# Antibody variants against a DUF1858 domain

The binder covered a mostly helical face of a DUF1858 domain-containing protein from Hyphomicrobiales, where small and aliphatic side chains lay alongside charged ones and the surface continued into neighbouring loops. All structures and binding changes described here were computed, and none was confirmed by measurement.

Target sequence: MGKQTITLETPMDVVMSRHPEVLPVLLALRIHCVGCPLSAFHSVSDAALEHSRDPEEFHASLMSAIAAAGSR

Starting antibody Fv: VH: QVQLVQSGAEVKKPGSSVKVSCKASGYTFNDHDIEWVRQAPGQGLEWMGIIMPIYGVTDYNQRFKGRVTITADESTSTAYMELSSLRSEDTAVYYCARTSPDLGESLDLWGQGTLVTVSS VL: DIVMTQTPLSLSVTPGQPASISCRSSQSLLLYGGVNALHWYLQKPGQSPQLLIYEASNRASGVPDRFSGSGSGTDFTLKISRVEAEDVGVYYCMQATHLPVTFGQGTKLEIK

Structure prediction before any mutation:
């Protein structure tokens, strides 16, 4: 079970550590979790809502990067 | 030579669609995002949206959501912006621009602009 | 949406004299690490915008040192120490901290 899908409930620090390929996505979407000490307390859903984004669309964007990195 | 070259000017009728192309050359297309900005005659700049070509990730200014679609073709190093249900107030010069992550997500390279005129 | 307010909207300057343009944001643009994603562009007559200053105070490549930027948080300033004829055009500030990206209304600089 070393590979994990991410969900709306996954903490953002976990997302970034497991899937560094999402970091460019966060920058492009201006999601300011990089270097933030609160990222361990913000889920994918929390980050989306804090930035006035639909959580499901944000999650899909992260999954697009994860999928593209996996097939490369 | 690092450049973004856009498709030529277009004249459109209200209710139709326009698709503007933006071809990148002189740099690795997937290393930079592409953003679209428009400027109505005599007016300021208005951000429309962004695409990350490498992942196909997009985001749109809410005022255009539902009417704007931004795409990219990695094999031709070309980004596209399609605006549907055109109105006279959509008459503007449409720019593509490259995002520079090293320069604070600034737009360090701009296309020449594409005039889209919407008139009956 | 973050509102970016520029003052003045129009500026007429004698060559060799200084010029100053103010840009204010409706929310702080300051990120962790002390960075402000606030950029300045010049659109010369008949041209596309070009990057002038990035992250509030850094000159882009090829930009003369008579241009300088300053400010943090919500208040930013672009200064031209000695205006030259080639500096005419419309100056825009842009915030890239929050989506949607938003621009100031522009400041038209003219030589009198």
């Amino acid at each position: 079970m070393g590979k994990q899908t991410i969900t709306l409930e996954t903490p953002m620090d976990v997302v970034m550590s497991r899937h560094p390929e999402v970091l460019p996505v966060l920058l492009a979407l201006r999601i300011h979790c990089v270097g933030c000490p609160l990222s361990a307390f913000h889920s994918v859903s929390d980050a989306a809502l804090e930035h006035s984004r639909d959580p499901e669309e944000f999650h899909a964007s992260l999954m697009s990067a994860i999928a593209a990195a996996g097939s490369r | 030579q690092v450049q973004l070259v856009q498709s030529g000017a277009e004249v459109k009728k209200p209710g139709s669609s326009v698709k503007v192309s933006c071809k990148a050359s002189g740099y690795t297309f997937n290393d930079h995002d592409i953003e679209w900005v428009r400027q109505a005659p005599g007016q300021g700049l208005e951000w429309m949206g962004i695409i990350m070509p490498i992942y196909g990730v997009t985001d749109y200014n809410q005022r255009f959501k539902g009417r704007v679609t931004i795409t990219a073709d990695e094999s031709t190093s070309t980004a596209y912006m399609e605006l549907s249900s055109l109105r006279s107030e959509d008459t503007a010069v449409y720019y593509c621009a490259r995002t520079s992550p090293d320069l604070g997500e600034s737009l360090d390279l701009w296309g020449q602009g594409t005039l889209v005129t919407v008139s009956s | 949406d973050i509102v970016m307010t520029q003052t003045p909207l129009s500026l007429s300057v004698t060559p060799g004299q200084p010029a100053s343009i103010s840009c204010r944001s409706s929310q702080s643009l300051l990120l962790y690490g002390g960075v402000n994603a606030l950029h300045w562009y010049l659109q010369k007559p008949g041209q596309s915008p070009q990057l002038l200053i990035y992250e509030a105070s850094n000159r882009a490549s090829g930009v003369p040192d008579r241009f300088s930027g300053s400010g943090s948080g919500t208040d930013f300033t672009l200064k031209i120490s000695r205006v030259e004829a080639e500096d005419v055009g419309v100056y825009y500030c842009m915030q890239a901290t929050h989506l949607p990206v938003t621009f100031g209304q522009g400041t038209k600089l003219e030589i009198k």

Numbering runs sequentially along each chain, without an antibody scheme. Binder residues are marked heavy or light, and all others belong to the target.

At the start, CDR-H2 lay across the helices, with heavy I50, M52, Y55 and V57 covering the patch around target V25 and A28. Heavy E35, D59 and K65 formed salt bridges with target R30, R53 and E57, respectively. CDR-L3 met target L29, R30 and H32, while CDR-L1 reached target H32, C36 and P37.

## 1. Heavy E35→K

The predicted effect of heavy E35→K was unfavourable for binding. The glutamate in CDR-H1 had paired with target R30, and lysine would put like charges together. Repulsion was a reasonable explanation, although the variant could not be placed reliably on the target. The starting design remained the running best.

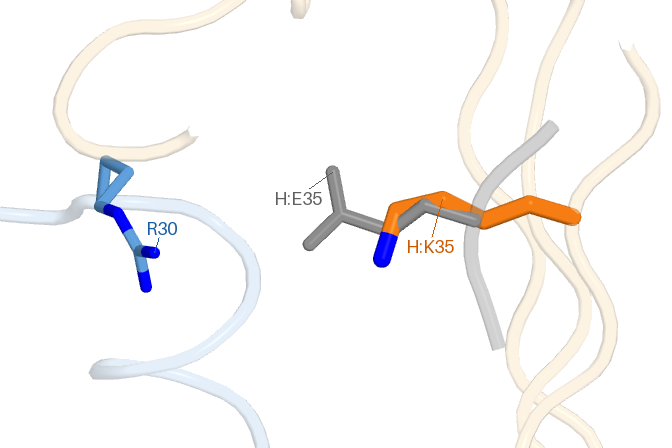
Heavy E35→K beside target R30, with the old side chain gray, the new one orange and the target residue blue. Only one of the repeated predictions is pictured each time, with dashes for its possible hydrogen bonds; only those that persist from model to model count as bonds in the text.

## 2. Heavy D33→N / heavy E35→Y / light L99→N

With heavy D33→N / heavy E35→Y / light L99→N, interaction with the target was predicted to be favoured, and this became the running best. Light L99 had rested against target L29 and R30, whereas asparagine hydrogen-bonded to R30, R53 and the L29 backbone. Heavy Y35 gave up the R30 salt bridge, and heavy position 33 only grazed A28 either way.

Nearby, light V101 settled against R30, while heavy V57 lost L29 and light A96 lost its backbone bond to R30. The asparagine's polar contacts may have outweighed the losses, but the three mutations were not separated.

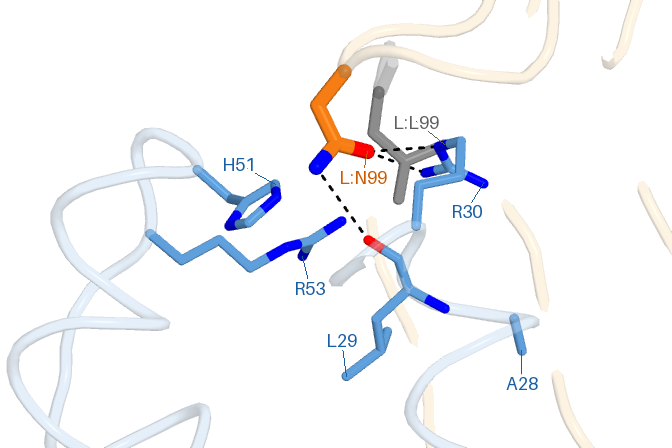
Light L99→N with target A28, L29, R30, H51 and R53.

## 3. Heavy I50→L

For heavy I50→L, the prediction was a gain of affinity, and the mutation was carried forward. Isoleucine in CDR-H2 had packed against target A28, while leucine only brushed A28 and R30. Moving the branch point changes a side chain's shape without changing its size, but the contacts did not explain the gain.

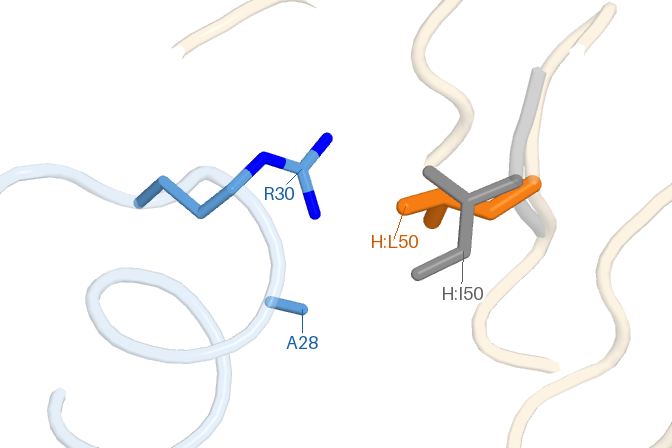
Heavy I50→L with target A28 and R30.

## 4. Heavy L50→V / light Y32→V

Heavy L50→V / light Y32→V appeared in the model to impair binding severely, and was dropped. The tyrosine in CDR-L1 had lain along target G35, C36 and P37, where valine made no lasting contact. Heavy V50 stayed at the margin of A28. Both mutations introduced shorter, β-branched side chains, and either could have caused the loss.

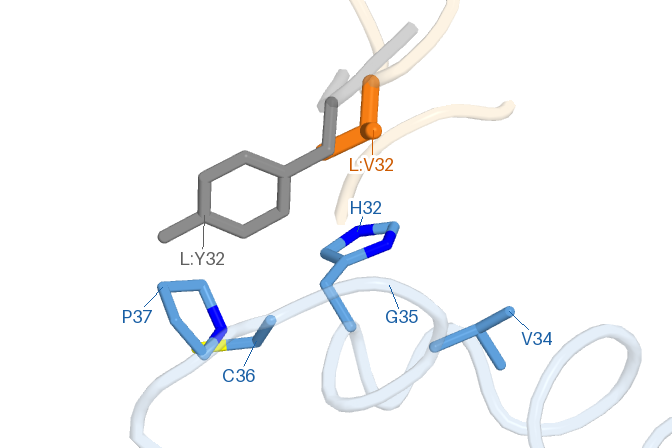
Light Y32→V with target H32, V34, G35, C36 and P37.

## 5. Light Y32→H / light H98→E

Next came light Y32→H / light H98→E, a predicted tighter binder than the running best, which it replaced. Light H32 did not keep the tyrosine's hold on the target loop, and light E98, like the histidine before it, only skimmed R30.

Heavy L50 now packed against A28 and light N99 bonded to the A28 backbone. Against that, light L31 lost target H32, light V101 lost R30, and heavy D59 lost a salt bridge it had formed to R30. Extra negative charge near that arginine may have helped, but the contacts gave no clear account.

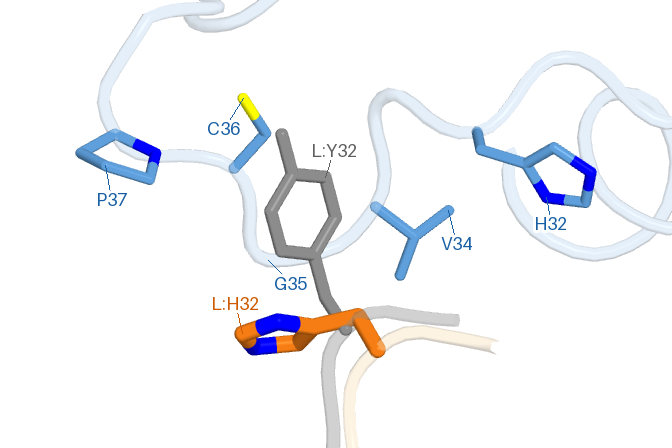
Light Y32→H with target H32, V34, G35, C36 and P37.

## 6. Light A96→G

Light A96→G was computed to be about on par with the running best, and was not kept. Alanine in CDR-L3 had scarcely reached target R30, whereas glycine allowed a backbone hydrogen bond to it. Glycine's greater flexibility may have offset that bond.

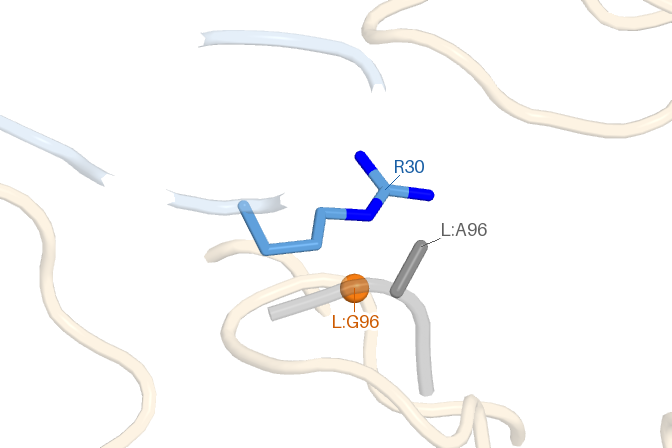
Light A96→G with target R30.

## 7. Heavy Y35→E

The computed effect of heavy Y35→E was favourable, and this return to the starting residue became the running best. A salt bridge to target R30 replaced the hydrogen bond that tyrosine had come to make. Heavy E105 in CDR-H3 also gained a backbone hydrogen bond to R30, light L31 regained target H32, and light H32 met C36. Together with the lysine result, this suggested that the arginine was best matched by a negative charge here.

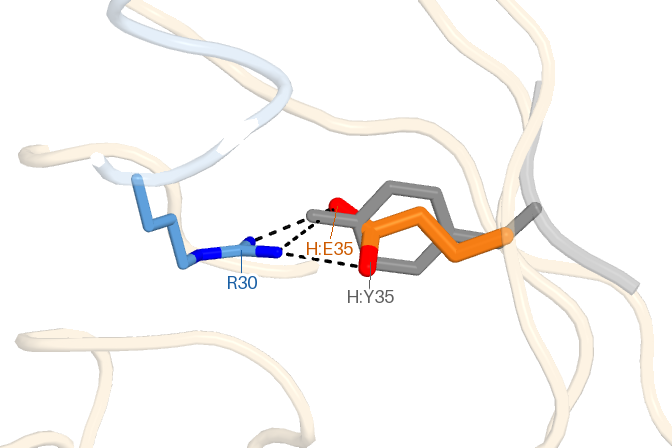
Heavy Y35→E with target R30.

## 8. Heavy D59→W / light T97→Y

With heavy D59→W / light T97→Y, binding was predicted to be disfavoured, so the running best stood. Tryptophan lay against target L29 and R53 but could not replace the aspartate's salt bridge to R53. Light Y97 preserved the backbone bond to target H32. Light A96 gained packing with R30, and light N99 a bond to the L29 backbone. The missing charge pair seemed the likeliest cost, though it was not isolated.

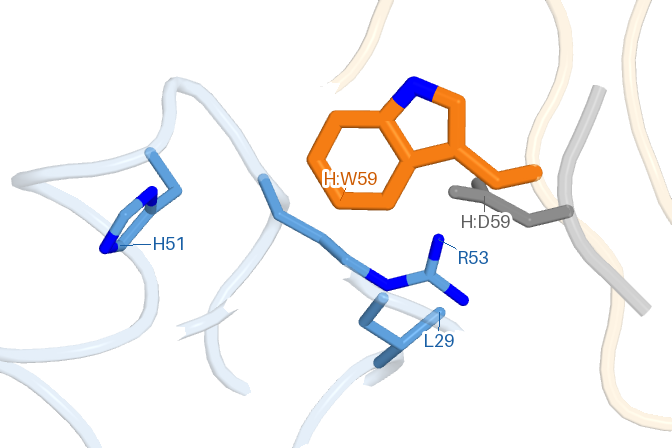
Heavy D59→W with target L29, H51 and R53.

## 9. Heavy D59→W / light H32→E / light N99→W

For heavy D59→W / light H32→E / light N99→W, the prediction was a large loss of affinity, and the variant was set aside. The replaced residues had supplied the salt bridge to target R53, packing against C36, and hydrogen bonds to A28 and R30. Two bulky indoles may have been hard to fit where small polar groups had sat, but no dependable complex emerged to show it.

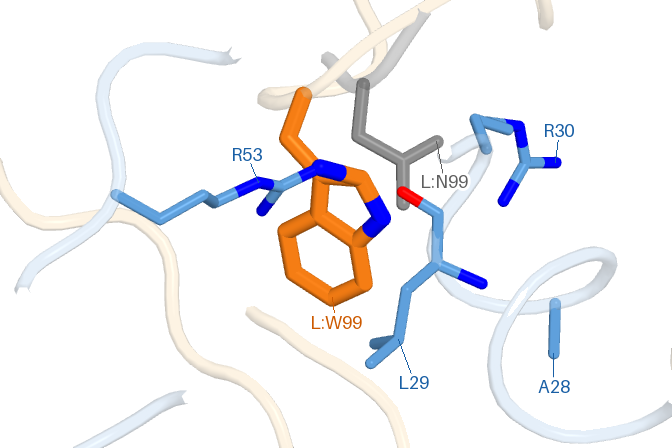
Light N99→W with target A28, L29, R30 and R53.

## 10. Light N99→Y / light V101→D

Light N99→Y / light V101→D appeared to weaken modelled binding greatly, and was not kept. Both original CDR-L3 residues had pressed against target R30, and the asparagine had also hydrogen-bonded to it and to the A28 backbone. A large ring and a new charge plausibly disturbed this arrangement, although the variant's position was too uncertain to assign contacts.

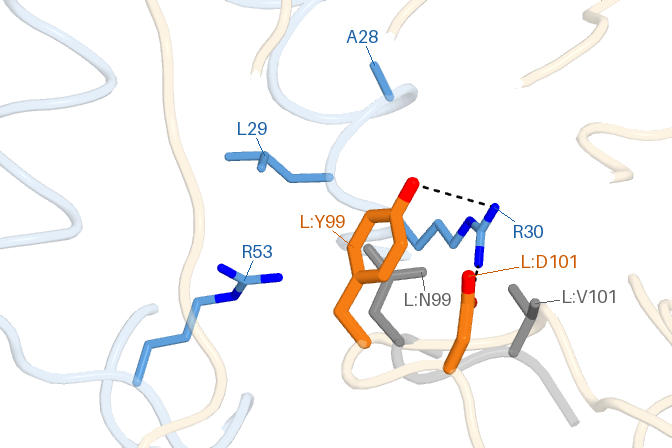
Light N99→Y / light V101→D with target A28, L29, R30 and R53.

## 11. Heavy D59→F / light A96→Q / light V101→D

Heavy D59→F / light A96→Q / light V101→D gave a far looser predicted binder than the running best, and was dropped. Phenylalanine contacted target L29, R30 and R53, glutamine leaned on R30, light D101 formed a salt bridge with R30, and light H32 reached G35.

However, the R53 salt bridge disappeared, as did the hydrogen bonds from light N99 to A28 and R30 and from heavy E105 to R30. The new contacts apparently could not pay for the polar network they displaced.

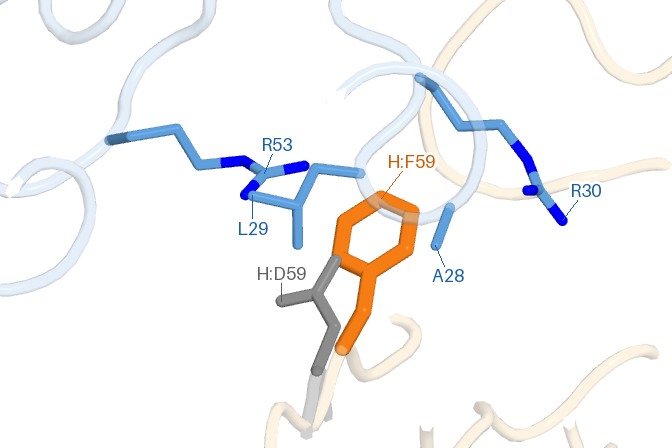
Heavy D59→F with target A28, L29, R30 and R53.

## 12. Heavy Y55→F

Heavy Y55→F was expected to bind about as well as the running best, which kept its tyrosine. Either ring in CDR-H2 covered target V25, A65 and A68. The hydroxyl therefore seemed to contribute little on this nonpolar patch.

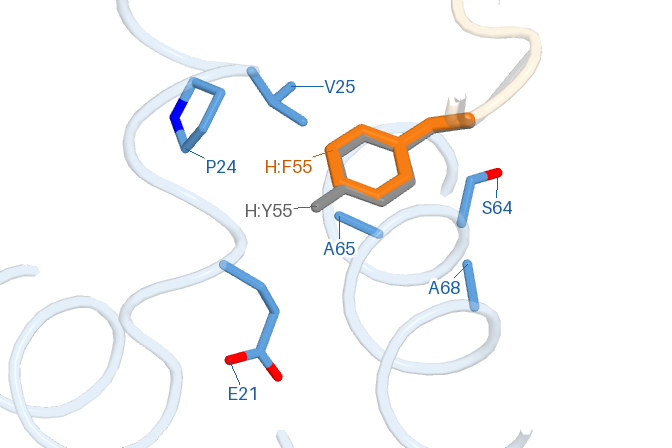
Heavy Y55→F with target E21, P24, V25, S64, A65 and A68.

## 13. Heavy E35→K / light L31→V / light N99→H

The predicted effect of heavy E35→K / light L31→V / light N99→H was strongly unfavourable, and none was retained. Lysine forfeited the R30 salt bridge, and valine fell short of target H32. Histidine kept the A28 backbone bond and sat against L29 and R30, but no longer hydrogen-bonded to the arginine.

Heavy L50, heavy E105 and light H32 also lost contacts, while light A96 gained a backbone bond to R30. The charge reversal had been unfavourable alone and probably contributed again.

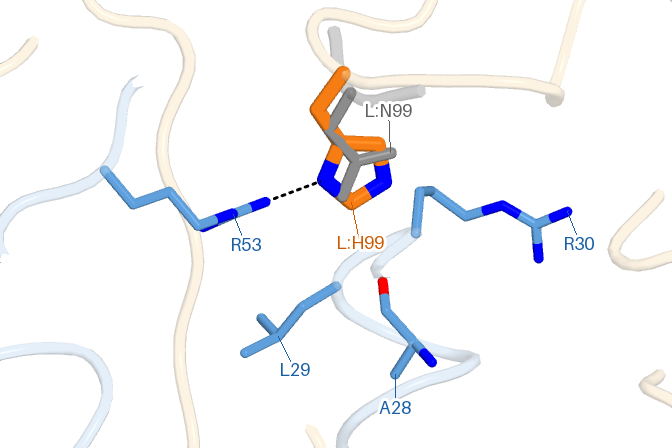
Light N99→H with target A28, L29, R30 and R53.

## 14. Heavy D59→K

With heavy D59→K, interaction was computed to be heavily disfavoured, and aspartate stayed. It had rested on target L29 and paired with R53, so lysine would face another positive charge. No trustworthy binding geometry was obtained, but this single mutation supported a preference for an acid here, consistent with the earlier variants carrying aromatic replacements.

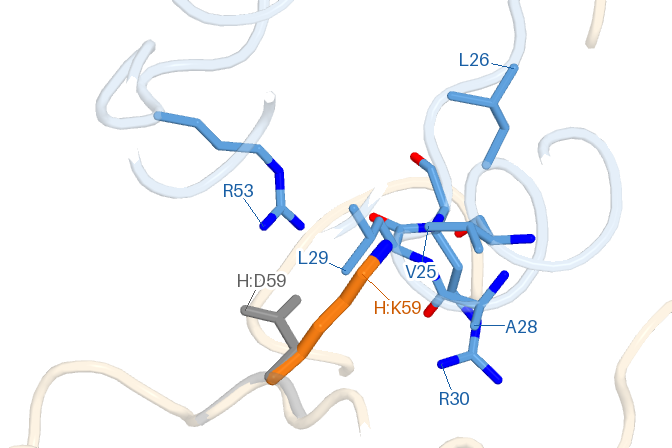
Heavy D59→K laid onto the earlier design's pose, with target V25, L26, A28, L29, R30 and R53.

## 15. Light T97→L

For light T97→L, essentially no change in affinity was predicted, and threonine was retained. The hydrogen bond to target H32 persisted, as it had with tyrosine. Because it ran through the backbone, the side chain probably mattered little.

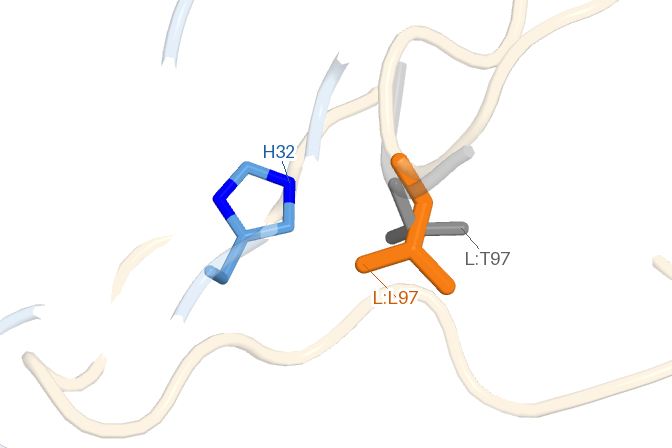
Light T97→L with target H32.

## 16. Light A96→E

Light A96→E appeared to leave modelled binding about the same, and was not adopted. Alanine had made a backbone bond to target H32, whereas glutamate lay against R30 and formed a salt bridge with it. Heavy E105 meanwhile lost its bond to R30. The additional acid may simply have traded one set of interactions for another.

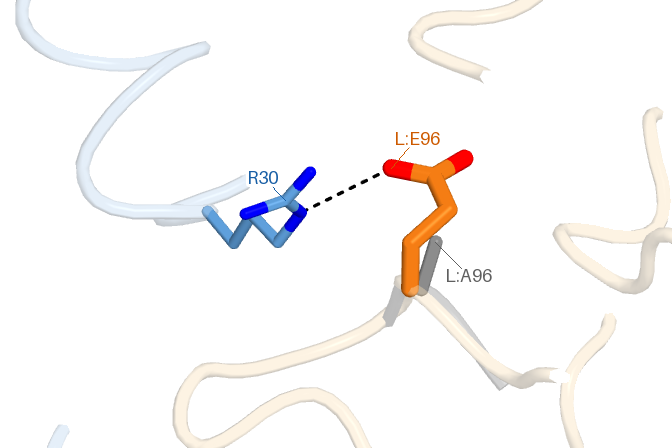
Light A96→E with target R30.

## 17. Heavy Y55→F / light H32→Y

Heavy Y55→F / light H32→Y was predicted to be about as tight a binder as the running best, which stayed in place. Phenylalanine again covered target V25, A65 and A68, while light Y32 extended the contact with C36 to G35 and P37. Since the heavy mutation had been neutral alone, the broader loop contact seemed to add little.

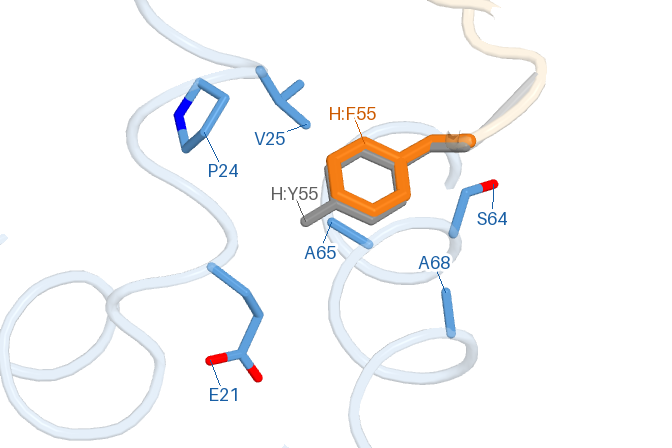
Heavy Y55→F with target E21, P24, V25, S64, A65 and A68.

## 18. Light V101→W

Light V101→W was expected to bind far more loosely than the running best, and was dropped. Tryptophan still contacted target R30, as valine had, but heavy E105 lost its backbone bond to that arginine and light H32 came away from C36. The indole was probably too large, unsettling neighbouring loops in both chains.

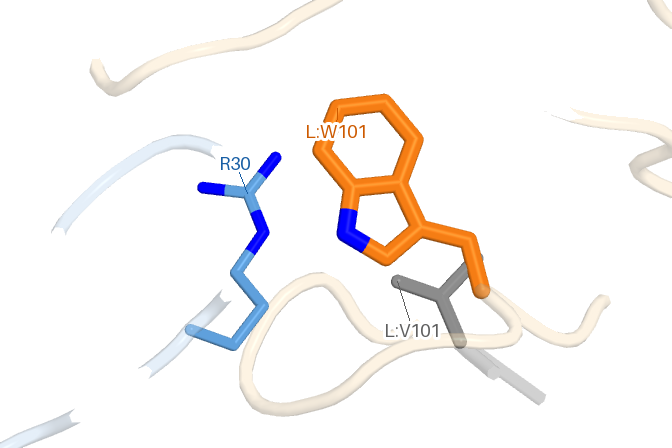
Light V101→W with target R30.

## The best design and what the target wants

Variant 7 was the best overall, with predicted binding far better than at the start. It carried heavy D33→N / heavy I50→L / light Y32→H / light H98→E / light L99→N, and its interface was modelled with confidence.

Final sequence: VH: QVQLVQSGAEVKKPGSSVKVSCKASGYTFNDHNIEWVRQAPGQGLEWMGLIMPIYGVTDYNQRFKGRVTITADESTSTAYMELSSLRSEDTAVYYCARTSPDLGESLDLWGQGTLVTVSS VL: DIVMTQTPLSLSVTPGQPASISCRSSQSLLLHGGVNALHWYLQKPGQSPQLLIYEASNRASGVPDRFSGSGSGTDFTLKISRVEAEDVGVYYCMQATENPVTFGQGTKLEIK

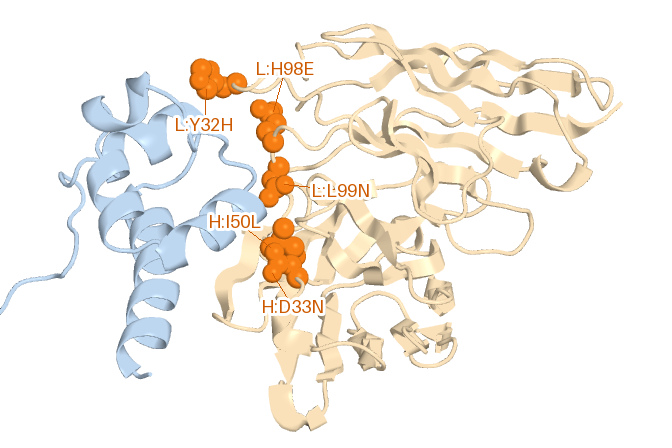
The whole final complex, with the target pale blue, the binder pale orange and side chains that differ from the start as orange spheres.

The predictions favoured acids at heavy 35 and heavy 59, opposite target R30 and R53, and single mutations supported both. Around R30 they favoured compact side chains: a hydrogen-bonding asparagine at light 99, though it was only ever changed alongside other residues, and valine at light 101.

On the helices, they preferred leucine to isoleucine at heavy 50 and accepted tyrosine or phenylalanine at heavy 55. Heavy M52, V57 and K65 also made contacts but were never varied. Light 96 and 97 tolerated substitution, and histidine or tyrosine served at light 32.

The predictions argued against lysine facing either arginine, bulk at light 101, and combinations that sacrificed the R53 salt bridge or the hydrogen bonds of light N99, even when other contacts formed in their place.